# Changes to an antibody Fv against a bacterial cupin domain

The target was a bacterial cupin domain-containing protein, with this sequence: MSASIFTHLDDNHPGPWNPHPAFTGVSLKATLCGADTNNAFSAHLVRIDPGCVIGMHTHETQCELHEVAEGSGQCVLAGEVLDYAPGVSAVMPVGAAHEVRAGKNGLKILAKFVPPLV

The starting antibody Fv had these variable domains: VH: EVQLVESGGGLVKPGGSLRLSCAASGFTFSNSVMNWVRQAPGKGLEWVGRIKIKRLNYPTDYAAPVKGRFTISRDDSKNTLYLQMNSLKSEDTAVYYCTTPIDSFYIPDALYYWGQGTLVTVSS VL: QSVLTQPPSVSGAPGQRVTISCTGSSSSSISRFPVYWYQQLPGTAPKLIIYGNSARPSGVPDRFSASKSGPSASLAITGLQAEDEADYYCQSLDDSGTLIRVFGTGTKVTVL

The two are predicted to dock like this:
Amino acid sequence: MSASIFTHLDDNHPGPWNPHPAFTGVSLKATLCGADTNNAFSAHLVRIDPGCVIGMHTHETQCELHEVAEGSGQCVLAGEVLDYAPGVSAVMPVGAAHEVRAGKNGLKILAKFVPPLV
Amino acid sequence: EVQLVESGGGLVKPGGSLRLSCAASGFTFSNSVMNWVRQAPGKGLEWVGRIKIKRLNYPTDYAAPVKGRFTISRDDSKNTLYLQMNSLKSEDTAVYYCTTPIDSFYIPDALYYWGQGTLVTVSS
Amino acid sequence: QSVLTQPPSVSGAPGQRVTISCTGSSSSSISRFPVYWYQQLPGTAPKLIIYGNSARPSGVPDRFSASKSGPSASLAITGLQAEDEADYYCQSLDDSGTLIRVFGTGTKVTVL
């Protein structure tokens, strides 16, 4: 059994916001790593500044779940444009190319990776 | 320390076959997508193909010039990647590198780790 | 399948700035996907120097920088040094359904 799952998975979660190594205006905070979930998944907060973009990429081994918490924007997934707003959820299948574009108010996304990213 | 060591290169006649190996160490090989990249003498880099992991049933993808002639496989119990090259042509003459992102960064598709390469010469 | 075009060569004196362009034959592949840059010193394997359009791995000097605008990406080397004499390749993905990797044609940097 990993440590307690009763923790903050929002901005109150302890630990640093790390700039994304490739995408300007994108910051990440790991909230659960594989060790916390018996190697089942990892969880992350993703913050995208107004007008900034997580450019098109793939995850060759993980399926990714996006849950939009704040702001607005768009996701491009397999050539289709999906509007993002609070309450929208979307699955990025393994190997599927996707891009996320923040609108004028930015985006905050709760992301999970199966298997764990970290 | 991550290491990738290619072997099996050599001289082969057109129409012949050759199998390359890449011995991996210093990371969890079975969790990593593996790639082959080649470079003809005095020419640029050319992606050859990749093989993914067991959980996905080992999908492979190939560049158009090698599709149908080359087969990528892996043996996770031996931490070894393979490239079976059949119906070899003179244009397949190149140094062959194995390379992998290993997912050690938030950008899982960057080719960060490379082997030293092994030379394949296809000549009559 | 898309092609990433680079100039065959560029040159500069020590201390100068050189730039290397990387242009996609299809604007959707470069504009929509990250661009990576590799340095290949003579007789060695390629080394990743830029990932995700502009980020540097640990150990890569900040005189290497990169940017992307539309269908074109650029690598800049400032304060050019003799050890920068190498071949440089951009790399991105081909938007042909399986997102295969595509390298640029390569640029030889000569230090005068």
């Amino acid at each position: 059994m990993s440590a307690s799952i009763f923790t903050h998975l929002d901005d109150n979660h302890p630990g640093p916001w790390n700039p994304h190594p490739a995408f300007t205006g994108v910051s990440l905070k790991a909230t659960l790593c594989g060790a916390d979930t018996n190697n089942a998944f990892s969880a992350h907060l993703v913050r995208i500044d107004p007008g900034c973009v997580i450019g098109m990429h793939t995850h060759e081994t993980q399926c990714e779940l996006h849950e939009v918490a704040e702001g607005s924007g768009q996701c491009v997934l397999a050539g289709e444009v999906l509007d993002y707003a609070p309450g929208v959820s979307a699955v990025m299948p393994v190997g599927a190319a996707h891009e996320v574009r923040a609108g004028k108010n930015g985006l905050k996304i709760l992301a999970k990776f199966v298997p764990p990213l970290v | 320390e991550v290491q990738l060591v290619e072997s099996g290169g050599g001289l082969v006649k057109p129409g012949g076959s050759l199998r390359l190996s890449c011995a991996a160490s210093g990371f969890t090989f079975s969790n990593s997508v593996m790639n082959w990249v080649r470079q003809a003498p005095g020419k640029g880099l050319e992606w050859v193909g990749r093989i993914k992991i067991k959980r996905l049933n080992y999908p492979t993808d190939y560049a158009a010039p090698v599709k149908g002639r080359f087969t990528i496989s892996r043996d996770d119990s031996k931490n070894t990647l393979y490239l079976q090259m059949n119906s070899l042509k003179s244009e397949d003459t190149a140094v062959y590198y194995c390379t992998t992102p290993i997912d050690s960064f938030y950008i899982p598709d960057a080719l960060y780790y490379w082997g030293q390469g092994t030379l394949v010469t296809v000549s009559s | 399948q898309s092609v990433l075009t680079q100039p065959p060569s560029v040159s500069g004196a020590p201390g100068q700035r050189v730039t290397i362009s990387c242009t996609g034959s299809s604007s959707s592949s470069i504009s929509r996907f990250p661009v990576y840059w590799y340095q290949q010193l003579p007789g060695t394997a390629p080394k990743l120097i830029i990932y995700g359009n502009s980020a540097r791995p640990s150990g890569v000097p900040d005189r290497f920088s990169a940017s992307k605008s539309g269908p074109s990406a650029s690598l800049a080397i400032t304060g050019l040094q003799a050890e920068d004499e190498a071949d440089y390749y951009c790399q991105s993905l081909d938007d042909s359904g399986t997102l295969i990797r595509v390298f640029g044609t390569g640029t030889k940097v000569t230090v005068l």

Heavy- and light-chain residues carry the prefixes H: and L:, and target residues have none. Numbering runs sequentially along each chain and follows no antibody scheme. All structures and binding effects described here were computed, and none was measured.

The site consisted mostly of loops. Target Glu60 formed salt bridges with H:Arg50 and L:Arg101 and lay against H:Val33. CDR-H2 covered Thr61, Val94 and Pro115, while CDR-H3 reached Pro21, Ala22, Leu28 and His59 and hydrogen-bonded to Thr61. CDR-L1 rested on Phe23 and Met56. Each candidate was built from the best design so far, the incumbent, and compared with it.

## Candidate 1: H:Arg50Phe/L:Arg32Pro

Predicted binding was essentially unchanged by H:Arg50Phe/L:Arg32Pro, and the starting design remained the incumbent. In CDR-H2, phenylalanine gave up the salt bridge to Glu60 and found no lasting partner. In CDR-L1, proline lost the backbone hydrogen bond to Met56 and only grazed Ala78, Gly79 and Ala97. Neither original interaction appeared indispensable.

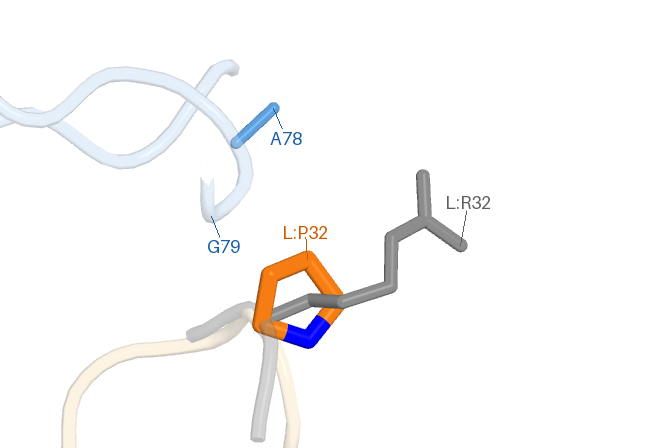
L:Arg32Pro near target Ala78 and Gly79, with the old binder laid onto the new pose, the old side chain in gray, the new in orange and target residues in blue. Throughout, dashed lines are the polar contacts of just the one model drawn; the description keeps to bonds found in a majority of the models.

## Candidate 2: H:Arg55Gln/L:Arg101Gly

The H:Arg55Gln/L:Arg101Gly candidate was predicted to bind worse. H:Arg55 had rested against Pro115, and L:Arg101 in CDR-L3 had paired with Glu60. The variant could not be placed reliably, so its contacts were unknown. Glycine offers neither charge nor reach, which made loss of the salt bridge a plausible cause.

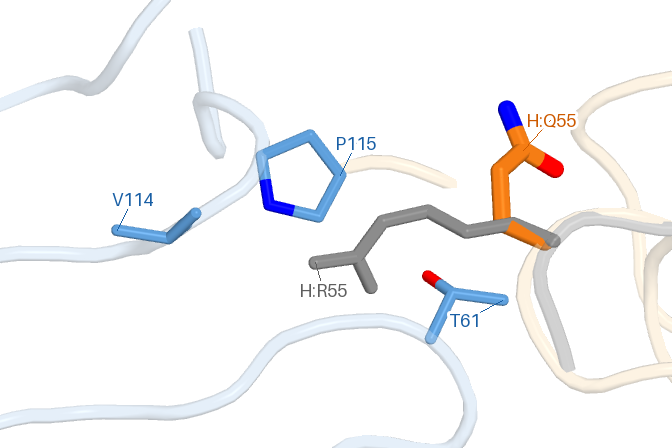
H:Arg55Gln laid onto the incumbent's pose, near target Thr61, Val114 and Pro115.

## Candidate 3: H:Ile107Met/L:Arg101Gly

With H:Ile107Met/L:Arg101Gly, predicted binding was again weaker. The branched H:Ile107 in CDR-H3 had touched Ala22, and no dependable complex showed where the more flexible methionine went. Suspicion fell on the repeated removal of L:Arg101 from Glu60, although that change was never made alone.

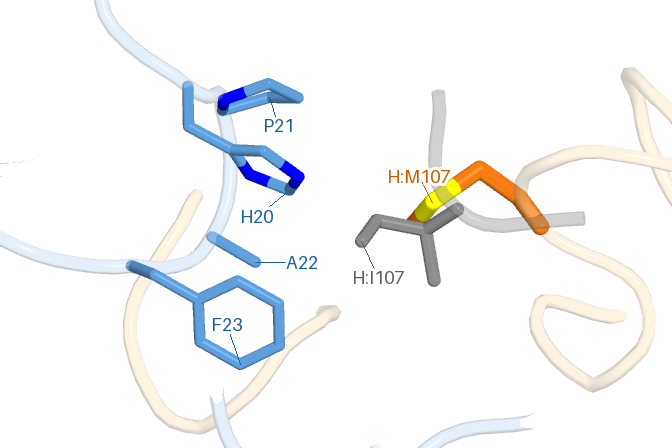
H:Ile107Met superimposed on the incumbent's pose, beside target His20, Pro21, Ala22 and Phe23.

## Candidate 4: H:Tyr106Val/L:Arg101Ile

H:Tyr106Val/L:Arg101Ile weakened predicted binding and left the pose uncertain. The ring of H:Tyr106 in CDR-H3 had lain against Pro21 and Leu28, a span probably too wide for valine. Isoleucine at L:101 kept more bulk than glycine but was equally unable to pair with Glu60. Either loss could have contributed.

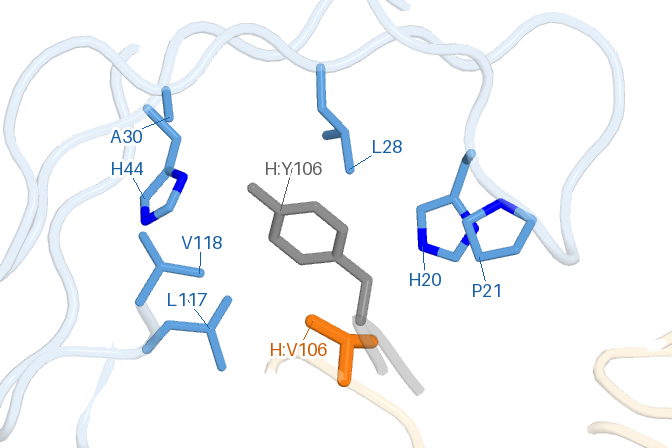
H:Tyr106Val overlaid on the incumbent's pose, among target residues including His20, Pro21 and Leu28.

## Candidate 5: H:Val33Lys/H:Leu56Phe

Predicted binding was weaker for H:Val33Lys/H:Leu56Phe. H:Val33 in CDR-H1 had contacted Glu60, and H:Leu56 in CDR-H2 had contacted Val94. Lysine might seem suited to a glutamate, but it would have joined arginines already there, and phenylalanine needs more room than leucine. Without a trustworthy pose, crowding remained a conjecture.

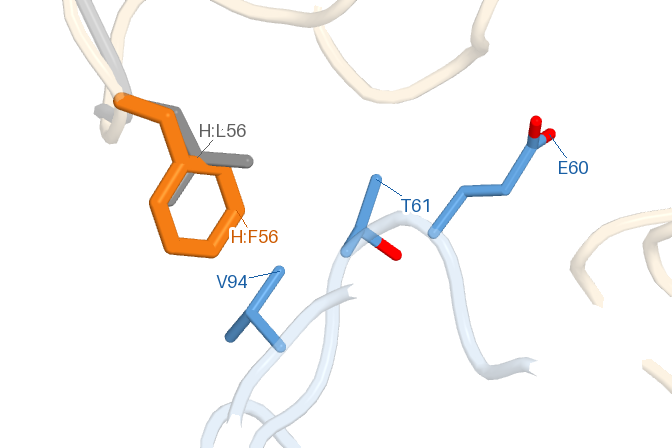
H:Leu56Phe laid onto the incumbent's pose, near target Glu60, Thr61 and Val94.

## Candidate 6: H:Arg55Gly/H:Pro101Val

H:Arg55Gly/H:Pro101Val was predicted to bind about as well as the incumbent and was not kept. Glycine lost the arginine's contact with Pro115, while valine in CDR-H3 brushed Glu60 as lightly as proline had. The Pro115 contact therefore seemed to contribute little in this background.

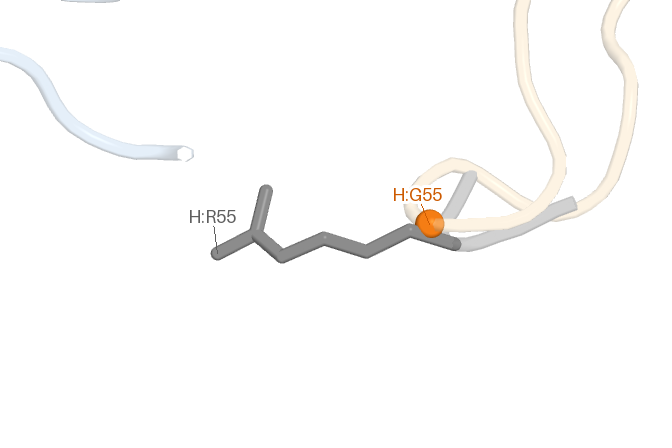
H:Arg55Gly with the old binder laid onto the new pose and no target residue close enough to draw.

## Candidate 7: H:Val33Ile/H:Asp109Thr

The pair H:Val33Ile/H:Asp109Thr gave weaker predicted binding and no well-defined complex. H:Val33 had sat against Glu60, whereas H:Asp109 in CDR-H3 had only skimmed His57 and Thr58. Isoleucine adds just one carbon to valine, so the space beside Glu60 may have been tight, but the threonine could also have been responsible.

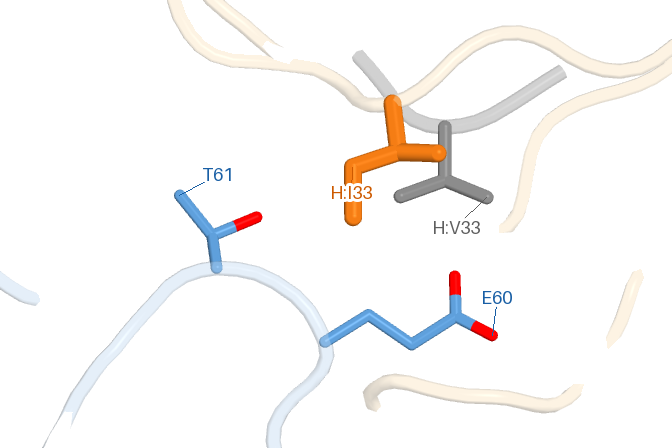
H:Val33Ile beside target Glu60 and Thr61.

## Candidate 8: L:Pro34Leu/L:Ser54Lys

Predicted binding became much stronger with L:Pro34Leu/L:Ser54Lys, and this candidate became the incumbent. L:Pro34 in CDR-L1 had touched Phe23 and Met56, and leucine kept the nonpolar contact with Phe23. L:Ser54 in CDR-L2 had lacked a consistent partner, but lysine lay along Ala22 and hydrogen-bonded to Thr24.

Lysine's long hydrocarbon stem and polar tip seemed well matched to that loop, though its effect could not be separated from the leucine's. The new model also put H:Asp109 near Glu60, bringing like charges together.

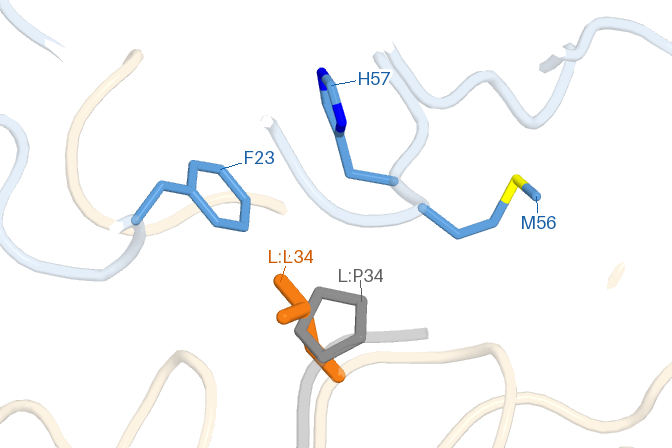
L:Pro34Leu beside target Phe23, Met56 and His57.

## Candidate 9: H:Val33Arg/H:Phe105Tyr

H:Val33Arg/H:Phe105Tyr was predicted to bind far worse than the new incumbent, and no reliable pose emerged. H:Phe105 in CDR-H3 had made a backbone hydrogen bond to His20 and nestled among Leu28, Phe113 and Leu117. A tyrosine hydroxyl may have been costly to bury in those nonpolar surroundings. Arginine at H:33 may also have overfilled the space by Glu60.

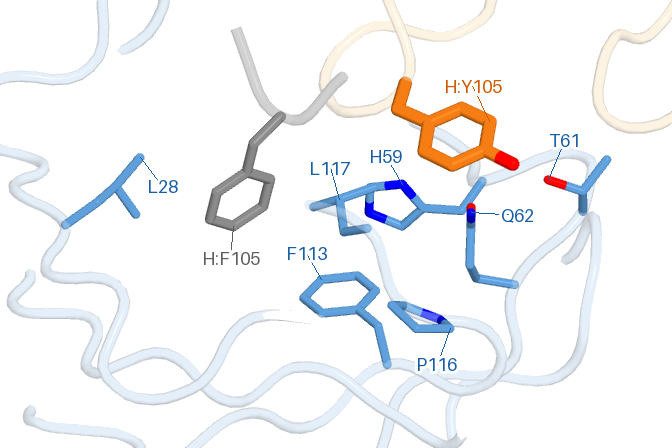
H:Phe105Tyr superimposed on the incumbent's pose, among target residues including Leu28, Phe113 and Leu117.

## Candidate 10: H:Asp103Leu/L:Arg32Gly

After H:Asp103Leu/L:Arg32Gly, predicted binding was much weaker and the binder's placement was unresolved. H:Asp103 in CDR-H3 had hydrogen-bonded to Thr61 and Gln62, which a leucine side chain cannot do. L:Arg32 had only marginal contact with Met56 in this incumbent. The aspartate thus seemed the greater loss, although glycine could have loosened CDR-L1.

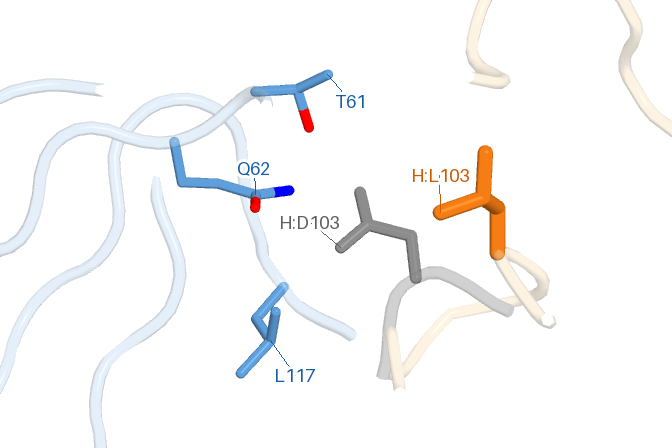
H:Asp103Leu overlaid on the incumbent's pose, near target Thr61, Gln62 and Leu117.

## Candidate 11: H:Phe105Pro/H:Asp109Asn

The H:Phe105Pro/H:Asp109Asn candidate was predicted to bind better, and both changes were carried forward. Proline preserved the backbone hydrogen bond to His20 and the contact with Leu117, exchanging Leu28 and Phe113 for Val118. Asparagine kept the aspartate's hydrogen bond to Thr58 and also engaged that residue's backbone.

The neutral amide removed the negative charge beside Glu60 without sacrificing hydrogen bonding. Relief of that repulsion was a reasonable explanation, but proline may also have helped by stiffening CDR-H3.

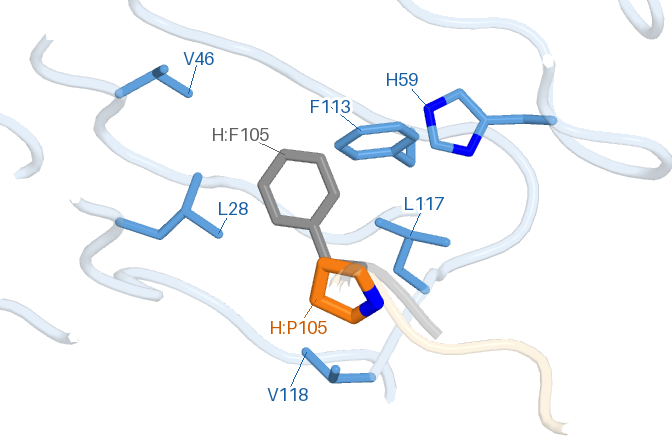
H:Phe105Pro among target residues including Leu28, Phe113, Leu117 and Val118.

## Candidate 12: H:Leu56Gln/L:Ala55Met

H:Leu56Gln/L:Ala55Met made predicted binding far weaker. Glutamine traded the leucine's packing against Thr61 and Val94 for a hydrogen bond to the Glu60 backbone. In CDR-L2, L:Ala55 had touched Pro21 and Ala22, whereas methionine touched only Pro21. Neighbouring L:Lys54 also came off Ala22, although L:Arg32 gained contact with Met56. The larger side chain may have pushed CDR-L2 away, and the new interactions apparently did not repay the lost packing.

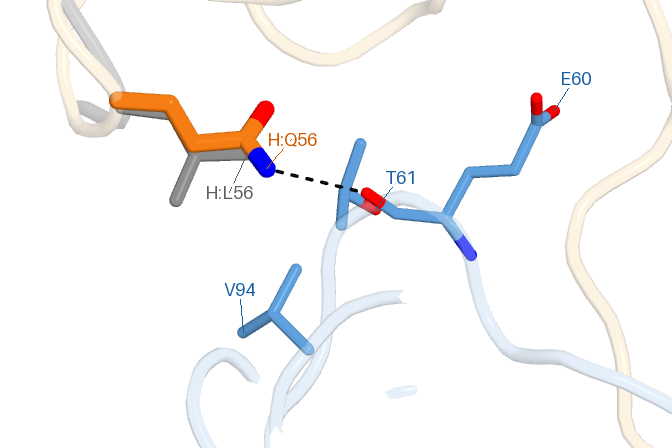
H:Leu56Gln near target Glu60, Thr61 and Val94.

## Candidate 13: H:Lys52Arg/L:Arg101Tyr

Much weaker binding was predicted for H:Lys52Arg/L:Arg101Tyr. H:Lys52 in CDR-H2 had hydrogen-bonded to the Glu60 backbone, but arginine merely grazed Glu60, Val94 and Gly95. Tyrosine at L:101 replaced the Glu60 salt bridge with a hydrogen bond, and L:Leu99 gained contact with Thr58. Both changes seemed to loosen the hold on Glu60, in keeping with the earlier uncharged replacements of L:Arg101.

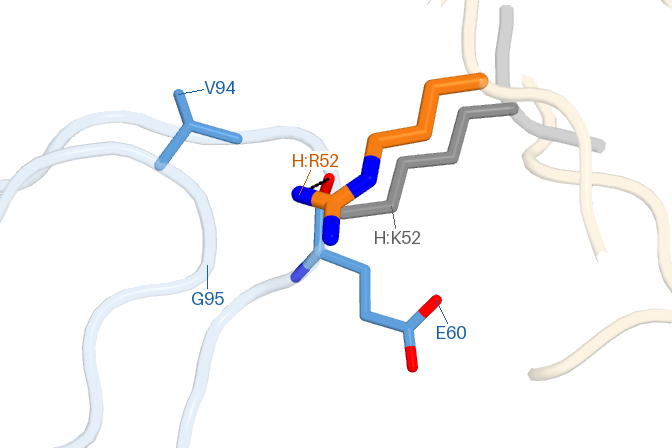
H:Lys52Arg near target Glu60, Val94 and Gly95.

## Candidate 14: H:Lys52His/H:Arg55Leu

With H:Lys52His/H:Arg55Leu, the Fv was predicted to bind far worse. Histidine retained the hydrogen bond to the Glu60 backbone, and leucine met Val114 where arginine had met Pro115. Packing was also gained by H:Val33 on Thr61, H:Ile53 on Pro115 and H:Pro105 on Leu28. These contacts did not explain the result. Reduced positive charge near Glu60 was one possibility, although keeping the charge at H:52 had not been enough in the previous candidate.

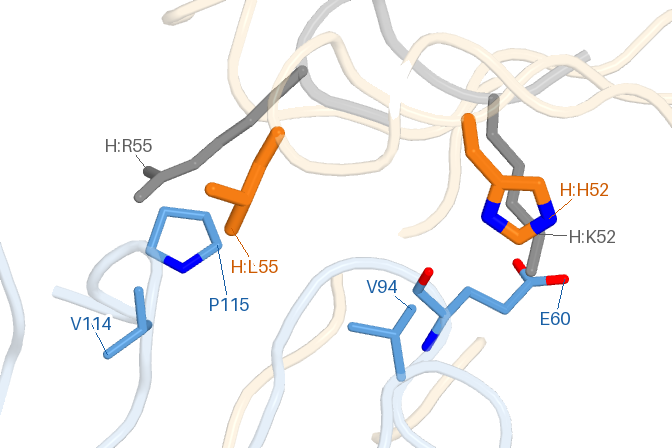
H:Arg55Leu and H:Lys52His with target Glu60, Val94, Val114 and Pro115.

## Candidate 15: H:Val33Thr/L:Leu34Ala

Predicted binding was much weaker with H:Val33Thr/L:Leu34Ala, and the complex could not be modelled with confidence. Threonine kept valine's shape but put a hydroxyl on the side chain that had rested against Glu60. Alanine removed most of the leucine that had covered Phe23. Lost nonpolar contact at either position was a plausible cause.

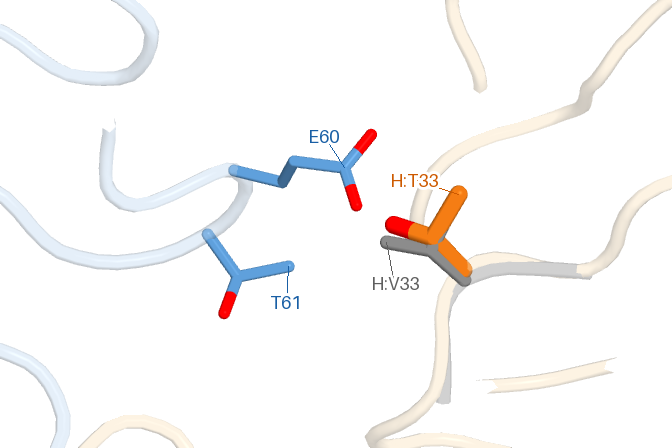
H:Val33Thr laid onto the incumbent's pose, beside target Glu60 and Thr61.

## Candidate 16: H:Ile102Val/L:Pro57Ala

H:Ile102Val/L:Pro57Ala was predicted to bind far better and became the incumbent. Neither H:102 in CDR-H3 nor L:57 in CDR-L2 touched the target consistently, before or after. Elsewhere, H:Tyr106 gained a hydrogen bond to Asn18, as did H:Asn109 to Glu60. The effect was presumably indirect, with a smaller side chain or a freer backbone letting the loops settle differently. The contacts did not reveal which change mattered.

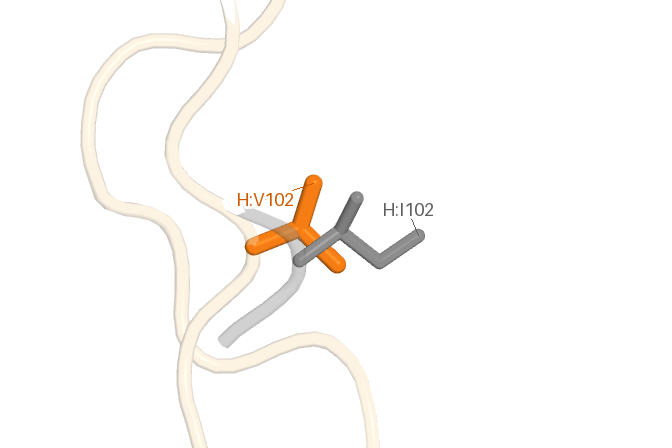
H:Ile102Val, with no target residue close enough to draw.

## Candidate 17: L:Leu34Gly/L:Tyr51Lys

The changes L:Leu34Gly/L:Tyr51Lys left predicted binding far weaker. L:Leu34 had covered Phe23 and Gly55, while glycine only brushed Met56. The framework residue L:Tyr51 had lain against Pro21, a favorable pairing of rings, and lysine scarcely touched that proline.

H:Asn109 gained a hydrogen bond to the Thr58 backbone, and L:Arg32 gained packing and a backbone hydrogen bond with Met56. However, H:Leu56 left Thr61, and the hydrogen bonds from H:Asp103 to His59 and from the H:Pro105 backbone to His20 disappeared. Removing light-chain packing seemed to have disturbed the heavy chain's fit as well.

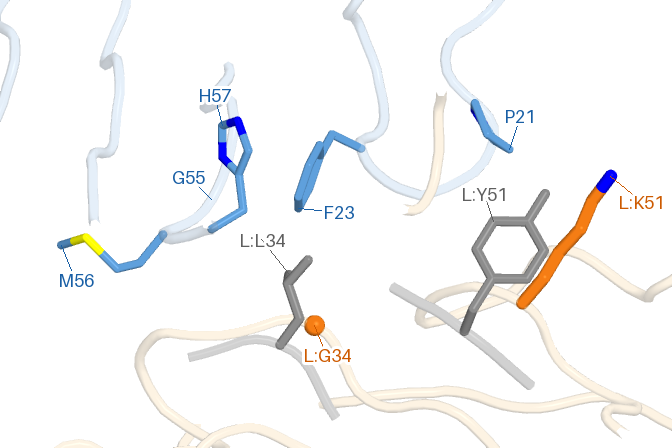
L:Leu34Gly and L:Tyr51Lys with target Pro21, Phe23, Gly55, Met56 and His57.

## The final design

Candidate 16 was the best overall and was predicted to bind far better than the start. It carried L:Pro34Leu/L:Ser54Lys, H:Phe105Pro/H:Asp109Asn and H:Ile102Val/L:Pro57Ala, and its interface was modelled with confidence.

Its sequences were: VH: EVQLVESGGGLVKPGGSLRLSCAASGFTFSNSVMNWVRQAPGKGLEWVGRIKIKRLNYPTDYAAPVKGRFTISRDDSKNTLYLQMNSLKSEDTAVYYCTTPVDSPYIPNALYYWGQGTLVTVSS VL: QSVLTQPPSVSGAPGQRVTISCTGSSSSSISRFLVYWYQQLPGTAPKLIIYGNKARASGVPDRFSASKSGPSASLAITGLQAEDEADYYCQSLDDSGTLIRVFGTGTKVTVL

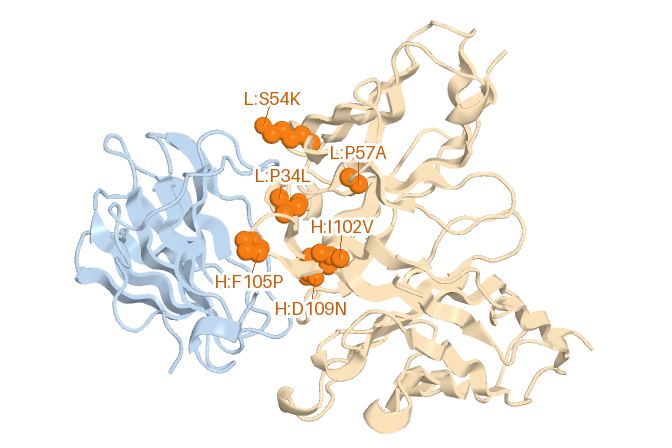
The whole final complex, with the target in pale blue, the binder in pale orange and side chains that differ from the start as orange spheres.

## What this target wants from a binder

Around Glu60, the predictions favored positive charge and neutral hydrogen-bond donors: arginine at L:101, lysine at H:52 and asparagine at H:109, with a compact, nonpolar valine at H:33. Nearby, they favored leucine at H:56 against Thr61 and Val94, and a hydrogen-bond acceptor at H:103, where aspartate finally engaged His59. H:Arg50 and H:Arg55 also touched the target, but each could be replaced in the starting design with little predicted effect.

Along the stretch from Asn18 to Thr24, the predictions favored close packing supported by hydrogen bonds. The tyrosines H:Tyr106 and L:Tyr51 and the small L:Ala55 surrounded Pro21, L:Leu34 covered Phe23, and the long L:Lys54 reached Ala22 and Thr24. H:Pro105 bonded to His20 through its backbone while resting on His44, Leu117 and Val118. Loop positions outside the contact surface, such as H:102 and L:57, also merited attention.

The predictions disfavored candidates that neutralized L:101, made H:33 larger or more polar, or cut L:34 down to alanine or glycine. These were the firmest patterns, since each recurred with different partner changes. Because every change came in a pair, there was only tentative support for avoiding an acid at H:109, a polar residue at H:56, bulk at L:55, or the loss of the aromatic rings beside Pro21.